The target is a DNA-binding response regulator of the OmpR family, from Alphaproteobacteria.

Target sequence: MTHALIIDDNMIFSHSVQKRLEGIGFRSFDKTWTEAQALTAADRRNPDLIVIGDDVEEGSALRAAQAITEKVPVPVLMVTADPIRAKLAIEDQGTVKGPFLLNQIEEAVKQARHVSPRSLDE

Starting nanobody, numbered sequentially along the chain: QVQLQESGGGLVQAGGSLRLSCAASGTTFSIFAMGWYRQAPGKERELVASILDDGRTDYADSVKGRFTISRDNAKNTVYLQMNSLKPEDTAVYYCAVFLDDPSSTGFTFDYWGQGTQVTVSS

Structure prediction before any mutation:
Amino acid sequence: MTHALIIDDNMIFSHSVQKRLEGIGFRSFDKTWTEAQALTAADRRNPDLIVIGDDVEEGSALRAAQAITEKVPVPVLMVTADPIRAKLAIEDQGTVKGPFLLNQIEEAVKQARHVSPRSLDE
Amino acid sequence: QVQLQESGGGLVQAGGSLRLSCAASGTTFSIFAMGWYRQAPGKERELVASILDDGRTDYADSVKGRFTISRDNAKNTVYLQMNSLKPEDTAVYYCAVFLDDPSSTGFTFDYWGQGTQVTVSS
Repeated sequence: MTHALIIDDNMIFSHSVQKRLEGIGFRSFDKTWTEAQALTAADRRNPDLIVIGDDVEEGSALRAAQAITEKVPVPVLMVTADPIRAKLAIEDQGTVKGPFLLNQIEEAVKQARHVSPRSLDE
Repeated sequence: QVQLQESGGGLVQAGGSLRLSCAASGTTFSIFAMGWYRQAPGKERELVASILDDGRTDYADSVKGRFTISRDNAKNTVYLQMNSLKPEDTAVYYCAVFLDDPSSTGFTFDYWGQGTQVTVSS
């Protein structure tokens, strides 16, 4: 069973992401909106995917995702409503991939599951 | 294409009540979220209330406890019950919808009504 952790304080965002992920096989979700909530949720159940909103001004979702990935290697995708900021494909660099538009999440997850570091000589 | 028809606005005394309605038509997609925005003279448009297709709601702090959003999914209609109205609630109220469209790129309201005037006299 595939578990996702969603970190954003926008109810429409979290629900929209969940529905897209359900369409590709995710069955279990933690929807959180603070750094503390996200860390607690990840400790209770390790996520197979983290999705964060494009909230560059606060940064709390990004900090939570980074802290979780230091302990548990898991893909992190950022989602944006801004088509100018949106990426088309996952790059091989960085911990956080994206940002992607909502309708790109399914392909981004597929690529994240197949993408590895170009080498292990990090 | 999507048509939004607001009704129920008008003039009311402070402390009174109004019920706004908005019916959506012209789409085969389910309506994922419905909401009400308002714009007072000289102010920016603000979200008043929103409701998801599963019934979850959100409200602006200024209306909590006084306004209630609800929806009838069979009629694609959203309602805003406005109680204990104040002169500060005077505004044009806009209905908005967000469709459950797989090609959707964001998580914000896509379609807007033309608005209905609410005037609260002191």

All structures here are computed, and each change in binding reflects a model's assessment of the interface rather than a measurement.

The first variant is Ala33Ile + Ser103Gln. Ala33, in the binder's CDR1, packs against target Ile12, while Ser103 in CDR3 only grazes target Asn103. Predicted affinity increases, and this becomes the template, the design on which further replacements are made. Ile33 reaches both Ile12 and His15 on the target helix, whereas Gln103 stays peripheral. Elsewhere, binder Phe107 gains a backbone hydrogen bond to target Asn10, though Leu52 loses its packing on target Met11 and Asp53 its hydrogen bond to His15. Fuller hydrophobic packing at position 33 is a plausible cause, but the two replacements are not separated.

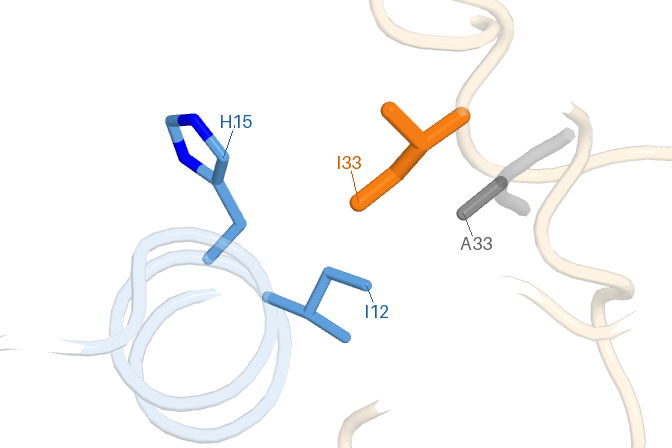
Ala33Ile beside target Ile12 and His15, with the old side chain gray, the new one orange and target residues blue. Only one of the repeated predictions is pictured each time, with dashes for its possible hydrogen bonds; the text follows the consensus of the predictions, so the two can differ.

Ser50Tyr + Arg56Lys alters two CDR2 residues that lightly brush the target, at Met11 and Gln18 respectively. The pair is predicted to impair binding severely. No reliable pose emerges, so there are no new contacts to show which replacement is responsible.

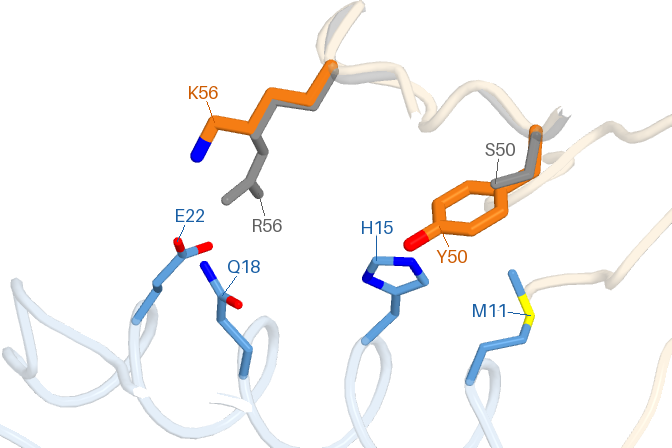
Ser50Tyr + Arg56Lys laid onto the template's pose, near target Met11, His15, Gln18 and Glu22.

In CDR3, Thr105Pro + Gly106Pro replaces a threonine resting on target Leu101 and a glycine just within reach of target Ala81. The calculation strongly disfavors it and cannot place the binder with confidence. Proline restricts the backbone and lacks an amide hydrogen, so consecutive prolines may deny the loop the shape it needs.

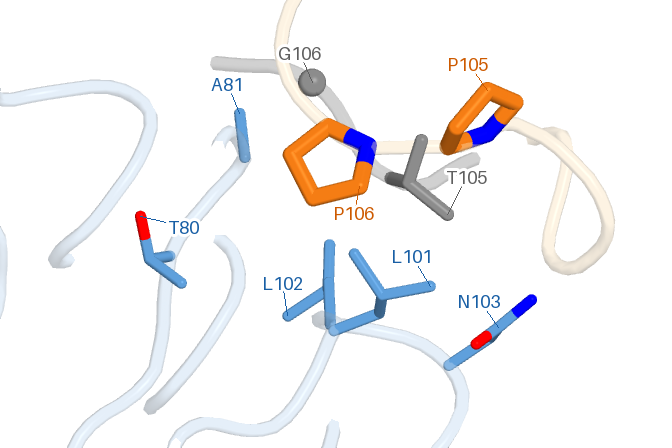
Thr105Pro + Gly106Pro laid onto the template's pose, near target Thr80, Ala81, Leu101, Leu102 and Asn103.

Ser50Tyr is next made alone, at the small CDR2 residue that hardly meets target Met11. It is computed to be favorable and joins the template. Tyr50 packs against target Met11 and His15 and hydrogen-bonds to the histidine. The ring apparently fills space that serine leaves empty, while its hydroxyl suits a polar neighbor. This points to Arg56Lys, alone or in combination, as the source of the earlier loss.

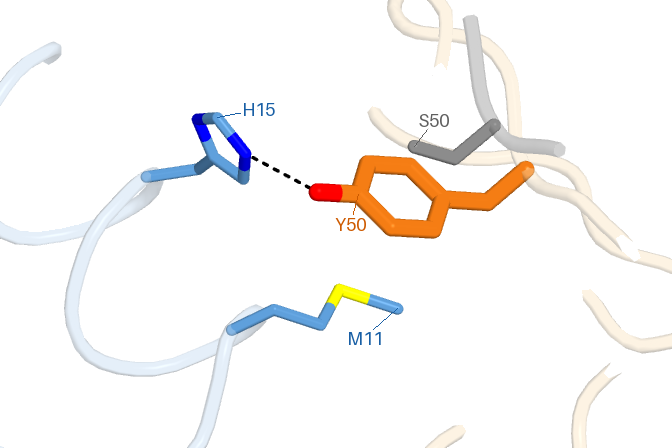
Ser50Tyr with target Met11 and His15.

Phe98Tyr + Phe107Leu changes two CDR3 aromatics. Phe98 lies against target Ile12, and Phe107 sits among target Ile12, Phe13, Val79, Thr80, Ala81 and Leu102, with its backbone bond to Asn10. Predicted affinity decreases sharply, and the binding pose becomes uncertain. Leucine may be unable to fill this largely hydrophobic pocket as a flat ring does, although this variant cannot assign the blame.

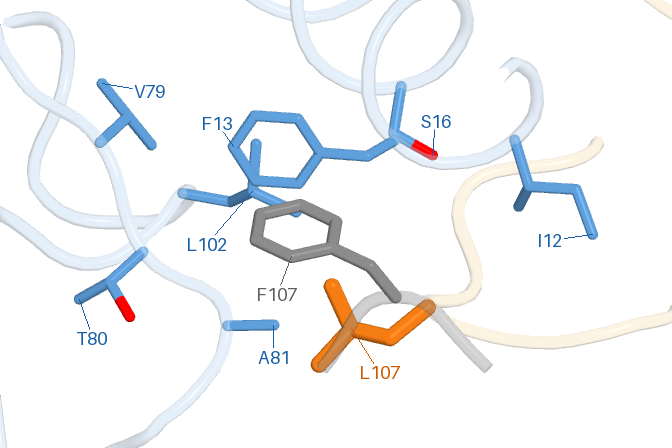
Phe107Leu among target Ile12, Phe13, Ser16, Val79, Thr80, Ala81 and Leu102.

Thr105Lys is a single replacement at the binder residue that packs on target Leu101. It is computed to be highly unfavorable, leaving no dependable pose. A long, charged side chain is probably a poor substitute for compact, beta-branched threonine against a leucine.

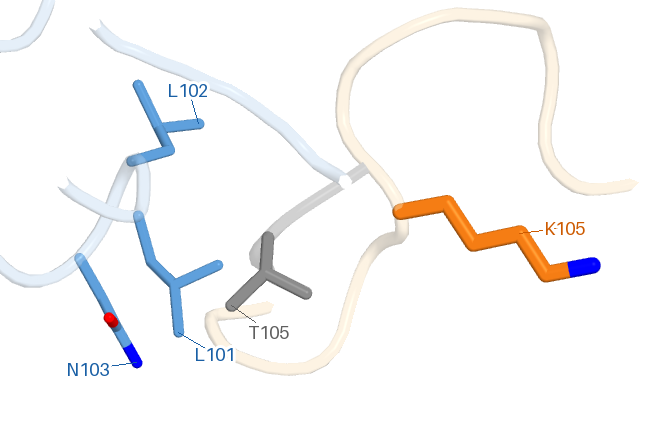
Thr105Lys laid onto the template's pose, beside target Leu101, Leu102 and Asn103.

Thr105Arg + Phe109Trp revisits the threonine on target Leu101 and enlarges a CDR3 ring that covers target Met11 and Ile12. Binding is predicted to be greatly impaired, and the model settles on no clear arrangement. Arginine shares lysine's length and charge and could explain the loss by itself, so little can be concluded about Trp109.

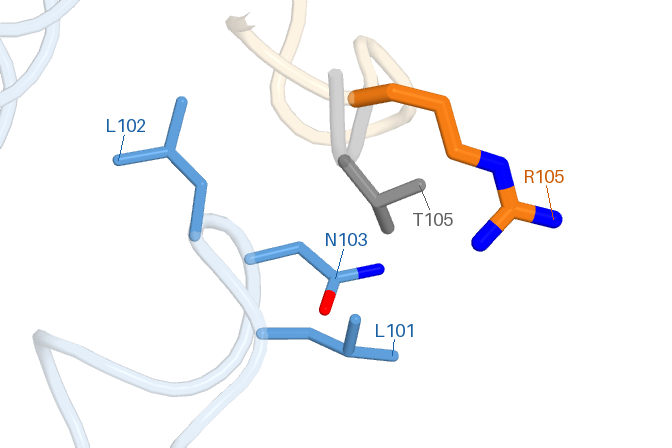
Thr105Arg beside target Leu101, Leu102 and Asn103.

Phe98Tyr + Gly106Ser modifies the binder ring on target Ile12 and the glycine at the edge of target Ala81. The calculation favors this variant, and both replacements are carried forward. Tyr98 keeps the Ile12 contact, Ser106 lightly touches target Leu102, and binder Thr105 now also packs against target Asn103. Serine may steady the loop by limiting its flexibility, though either replacement could supply the gain. Since Tyr98 is accommodated here, Phe107Leu becomes the likelier cause of that earlier pair's loss.

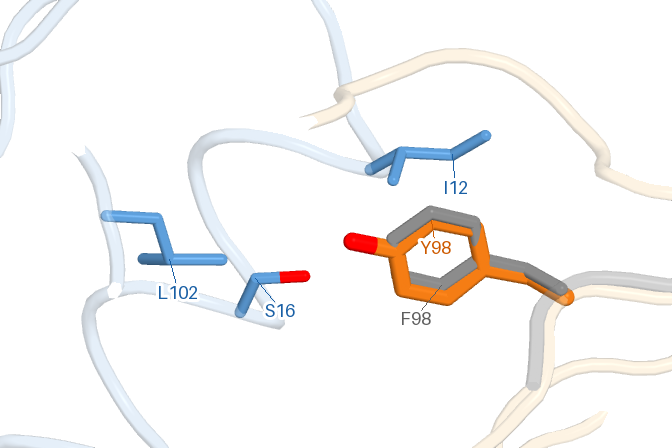
Phe98Tyr with target Ile12, Ser16 and Leu102.

Phe32Pro + Gln103Arg involves a CDR1 ring lying against target His15 and Lys19, and a CDR3 glutamine that skims target Arg20 and Asn103. A steep decrease in predicted affinity follows, with no trustworthy pose. Proline gives up the ring's surface and could distort CDR1, while arginine brings positive charge toward target Arg20. Either might be enough.

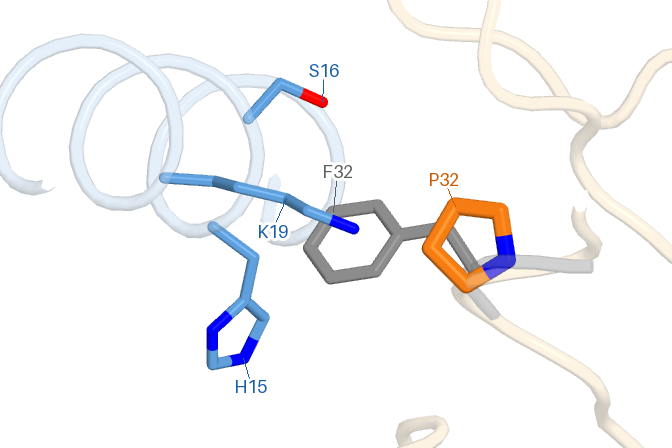
Phe32Pro laid onto the template's pose, near target His15, Ser16 and Lys19.

Ile33Ala + Gln103Ser restores two starting residues. In the template, Ile33 packs on target Met11 and Ile12, and Gln103 has only slight contact with target Arg20 and Asn103. The reversal is strongly disfavored by the calculation. Ala33 retains only Ile12, while Ser103 touches what glutamine did. Binder Phe32 shifts from target Lys19 toward Ile12, and Tyr50 loses both its packing and its hydrogen bond with target His15. This suggests that the bulk of Ile33 helps seat its neighbors on the helix, although position 103 again changes with it.

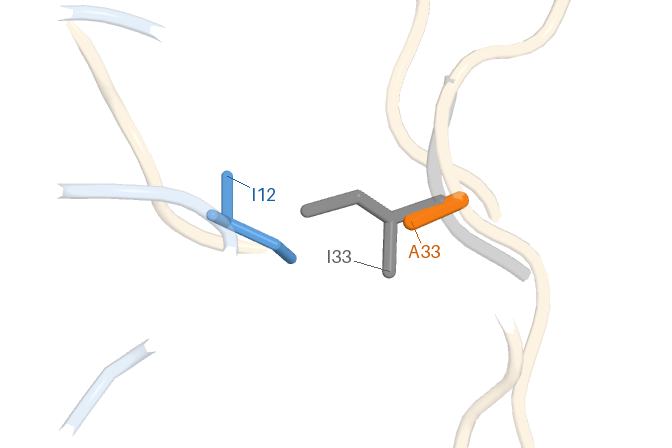
Ile33Ala near target Ile12, with the old binder laid onto the new pose.

Ser104Thr adds a methyl group to a CDR3 residue in glancing contact with target Arg20, Leu102 and Asn103. Predicted affinity is essentially unchanged, and the template keeps serine. Thr104 makes the same faint contacts, while binder Thr105 loses its packing on Asn103. The methyl seems to find nothing useful to bury against.

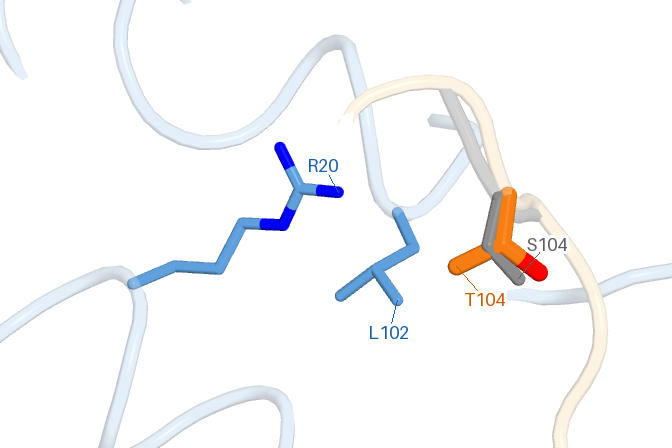
Ser104Thr with target Arg20 and Leu102.

Phe107Tyr + Phe109Lys alters the binder ring in the pocket around target Phe13 and Val79, along with the ring over target Met11 and Ile12. The combination is computed to be very unfavorable and yields no convincing pose. Both replacements put polar groups against mostly nonpolar surfaces, where shedding water is costly, but their separate effects are unknown.

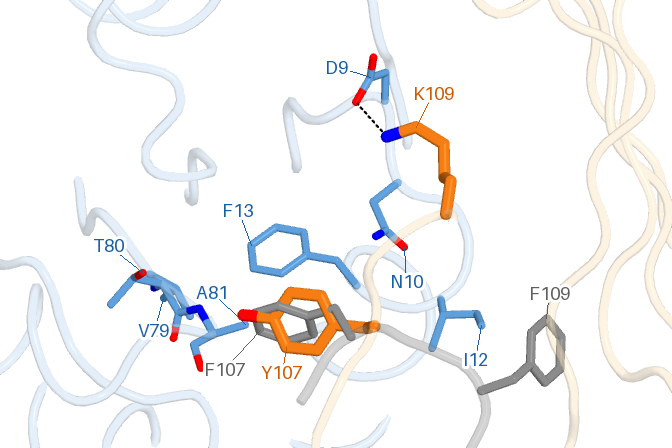
Phe107Tyr + Phe109Lys near target Asp9, Asn10, Ile12, Phe13, Val79, Thr80 and Ala81.

Ser30Arg + Asp101Asn changes a CDR1 serine with no consistent target contact and a CDR3 aspartate on the fringe of target Arg20. The calculation finds little difference, so the template stands. Arg30 remains clear of the target and Asn101 only grazes Arg20, suggesting that neither position contributes much directly.

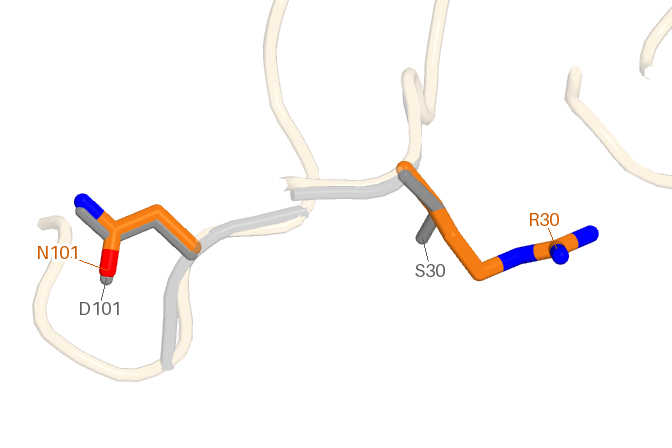
Ser30Arg + Asp101Asn, with no target residue close enough to be drawn.

Phe32Trp + Leu52His replaces two binder residues that pack on target His15, with Phe32 also reaching Lys19. Predicted affinity decreases greatly, and the binder's placement is no longer well defined. The larger indole may crowd the helix, or histidine may be too polar to stand in for leucine.

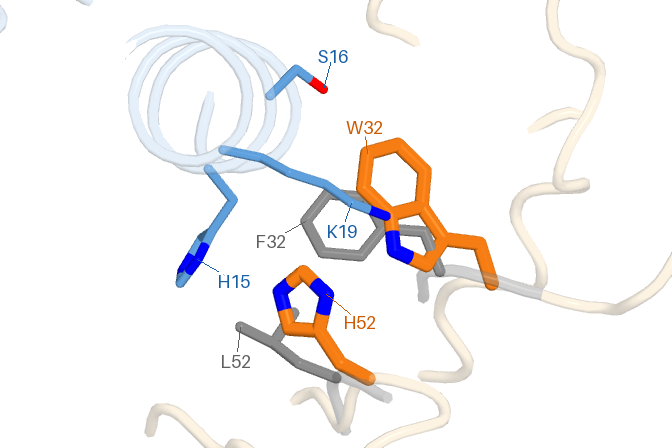
Phe32Trp + Leu52His near target His15, Ser16 and Lys19.

Leu52Thr + Phe107Trp shrinks the CDR2 residue on target His15 and enlarges the CDR3 ring in the target's Phe13 pocket. This is predicted to impair binding substantially. Thr52 still meets His15. Trp107 keeps the pocket contacts and adds packing on target Asn10 and Ile12, but the backbone hydrogen bond to Asn10 disappears. The indole may displace the loop, or threonine may cover His15 less well; touching more of the target does not guarantee a better fit.

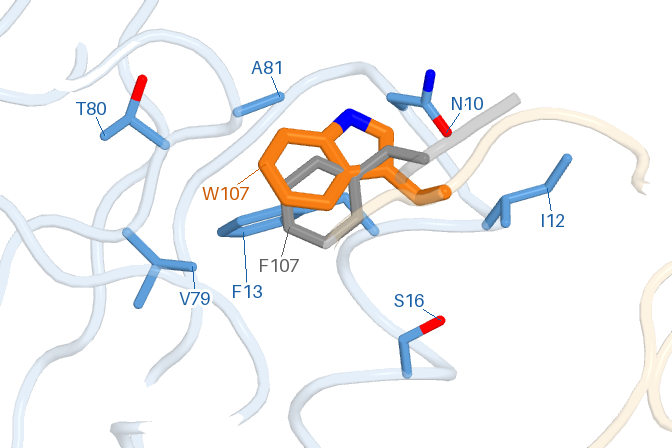
Phe107Trp among target Asn10, Ile12, Phe13, Ser16, Val79, Thr80 and Ala81.

Phe32Asp + Thr108Gly replaces the CDR1 ring on target His15 and Lys19 and a CDR3 threonine that brushes target Ile12. The calculation disfavors it by a wide margin. Asp32 hydrogen-bonds to His15 and both packs and forms a salt bridge with Lys19, while Gly108 stays marginal. Binder Ile33 gains contact with His15, but Tyr50 loses its packing and hydrogen bond there. The new polar contacts may not repay the lost aromatic packing, and glycine could also loosen CDR3.

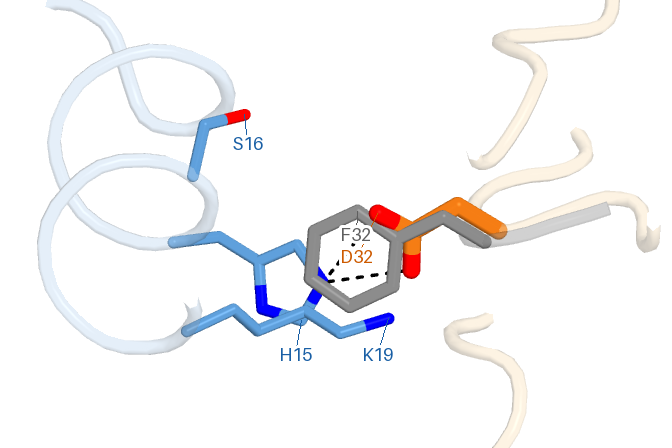
Phe32Asp with target His15, Ser16 and Lys19.

Tyr98Glu + Asp101Gly changes the CDR3 ring on target Ile12 and the aspartate that skirts target Arg20. The computed effect is strongly unfavorable, with no credible pose. A carboxylate against isoleucine is the likelier problem, since position 101 tolerates losing its charge, though glycine might disturb the loop in a way asparagine does not.

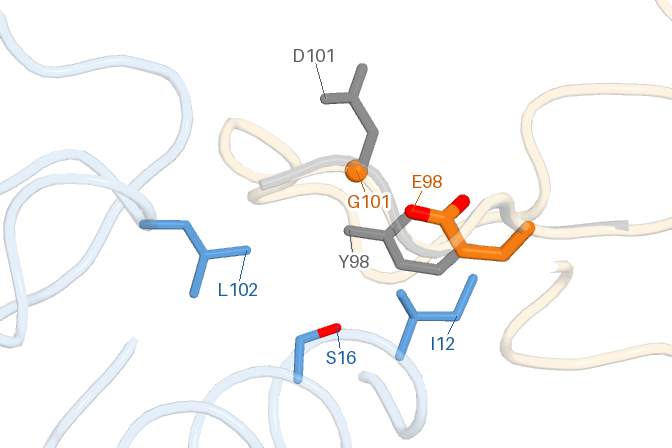
Tyr98Glu + Asp101Gly laid onto the template's pose, near target Ile12, Ser16 and Leu102.

Asp100Leu replaces a CDR3 residue that forms a salt bridge with target Lys19. Predicted affinity decreases sharply. Leu100 packs against the lysine but cannot pair with its charge, and binder Thr105 and Phe107 lose their packing on target Asn103 and Val79, respectively. The salt bridge probably helps hold the rest of the loop in position.

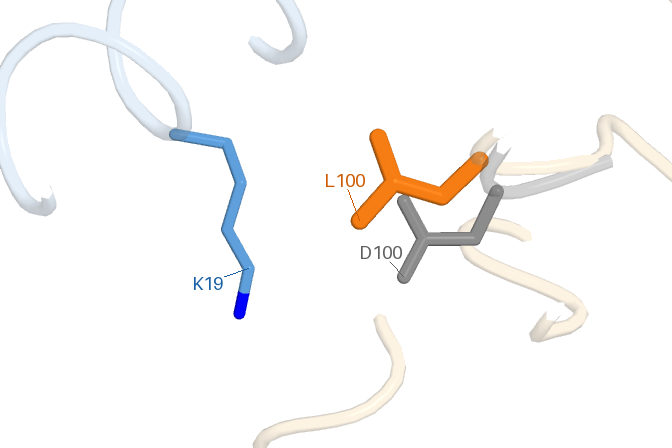
Asp100Leu beside target Lys19.

The best design overall is the template carrying Ala33Ile + Ser50Tyr + Phe98Tyr + Ser103Gln + Gly106Ser. Its modelled interface is confident, and it is predicted to bind far better than the starting nanobody.

Final sequence: QVQLQESGGGLVQAGGSLRLSCAASGTTFSIFIMGWYRQAPGKERELVAYILDDGRTDYADSVKGRFTISRDNAKNTVYLQMNSLKPEDTAVYYCAVYLDDPQSTSFTFDYWGQGTQVTVSS

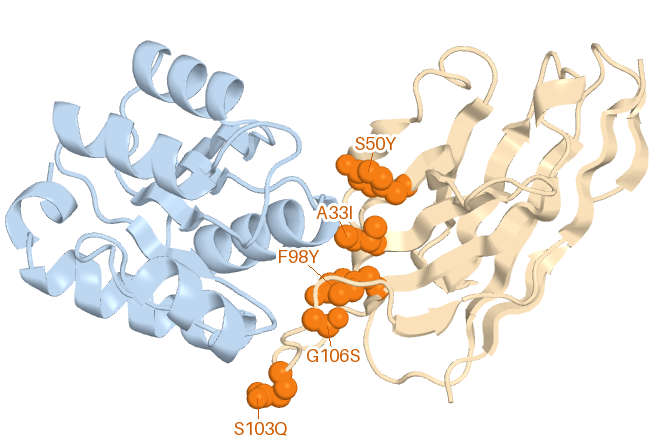
The final complex, with the target pale blue, the binder pale orange and side chains that differ from the start as orange spheres.

The predictions favor a binder that covers target Met11, Ile12 and His15 with hydrophobic and aromatic side chains: isoleucine at binder position 33, tyrosine at 50, leucine at 52, tyrosine or phenylalanine at 98, and phenylalanine at 32 and 109. Tyr50, with its added hydrogen bond to His15, is the one gain shown in isolation. The pocket formed by target Phe13, Val79, Thr80, Ala81 and Leu102 appears to suit Phe107, with compact Thr105 nearby on target Leu101. Target Lys19 calls for an acidic partner, supplied by binder Asp100 alongside Asp53. Binder positions 30, 101 and 104 accept the replacements Arg, Asn and Thr with little predicted effect.

The calculations argue most directly against lysine at binder position 105 and against losing Asp100. On the weaker evidence of paired replacements, they also discourage resizing Phe107 or Phe32, exchanging Arg56 for lysine, introducing prolines into the contacting loops, and putting charged side chains where aromatic rings now meet the target.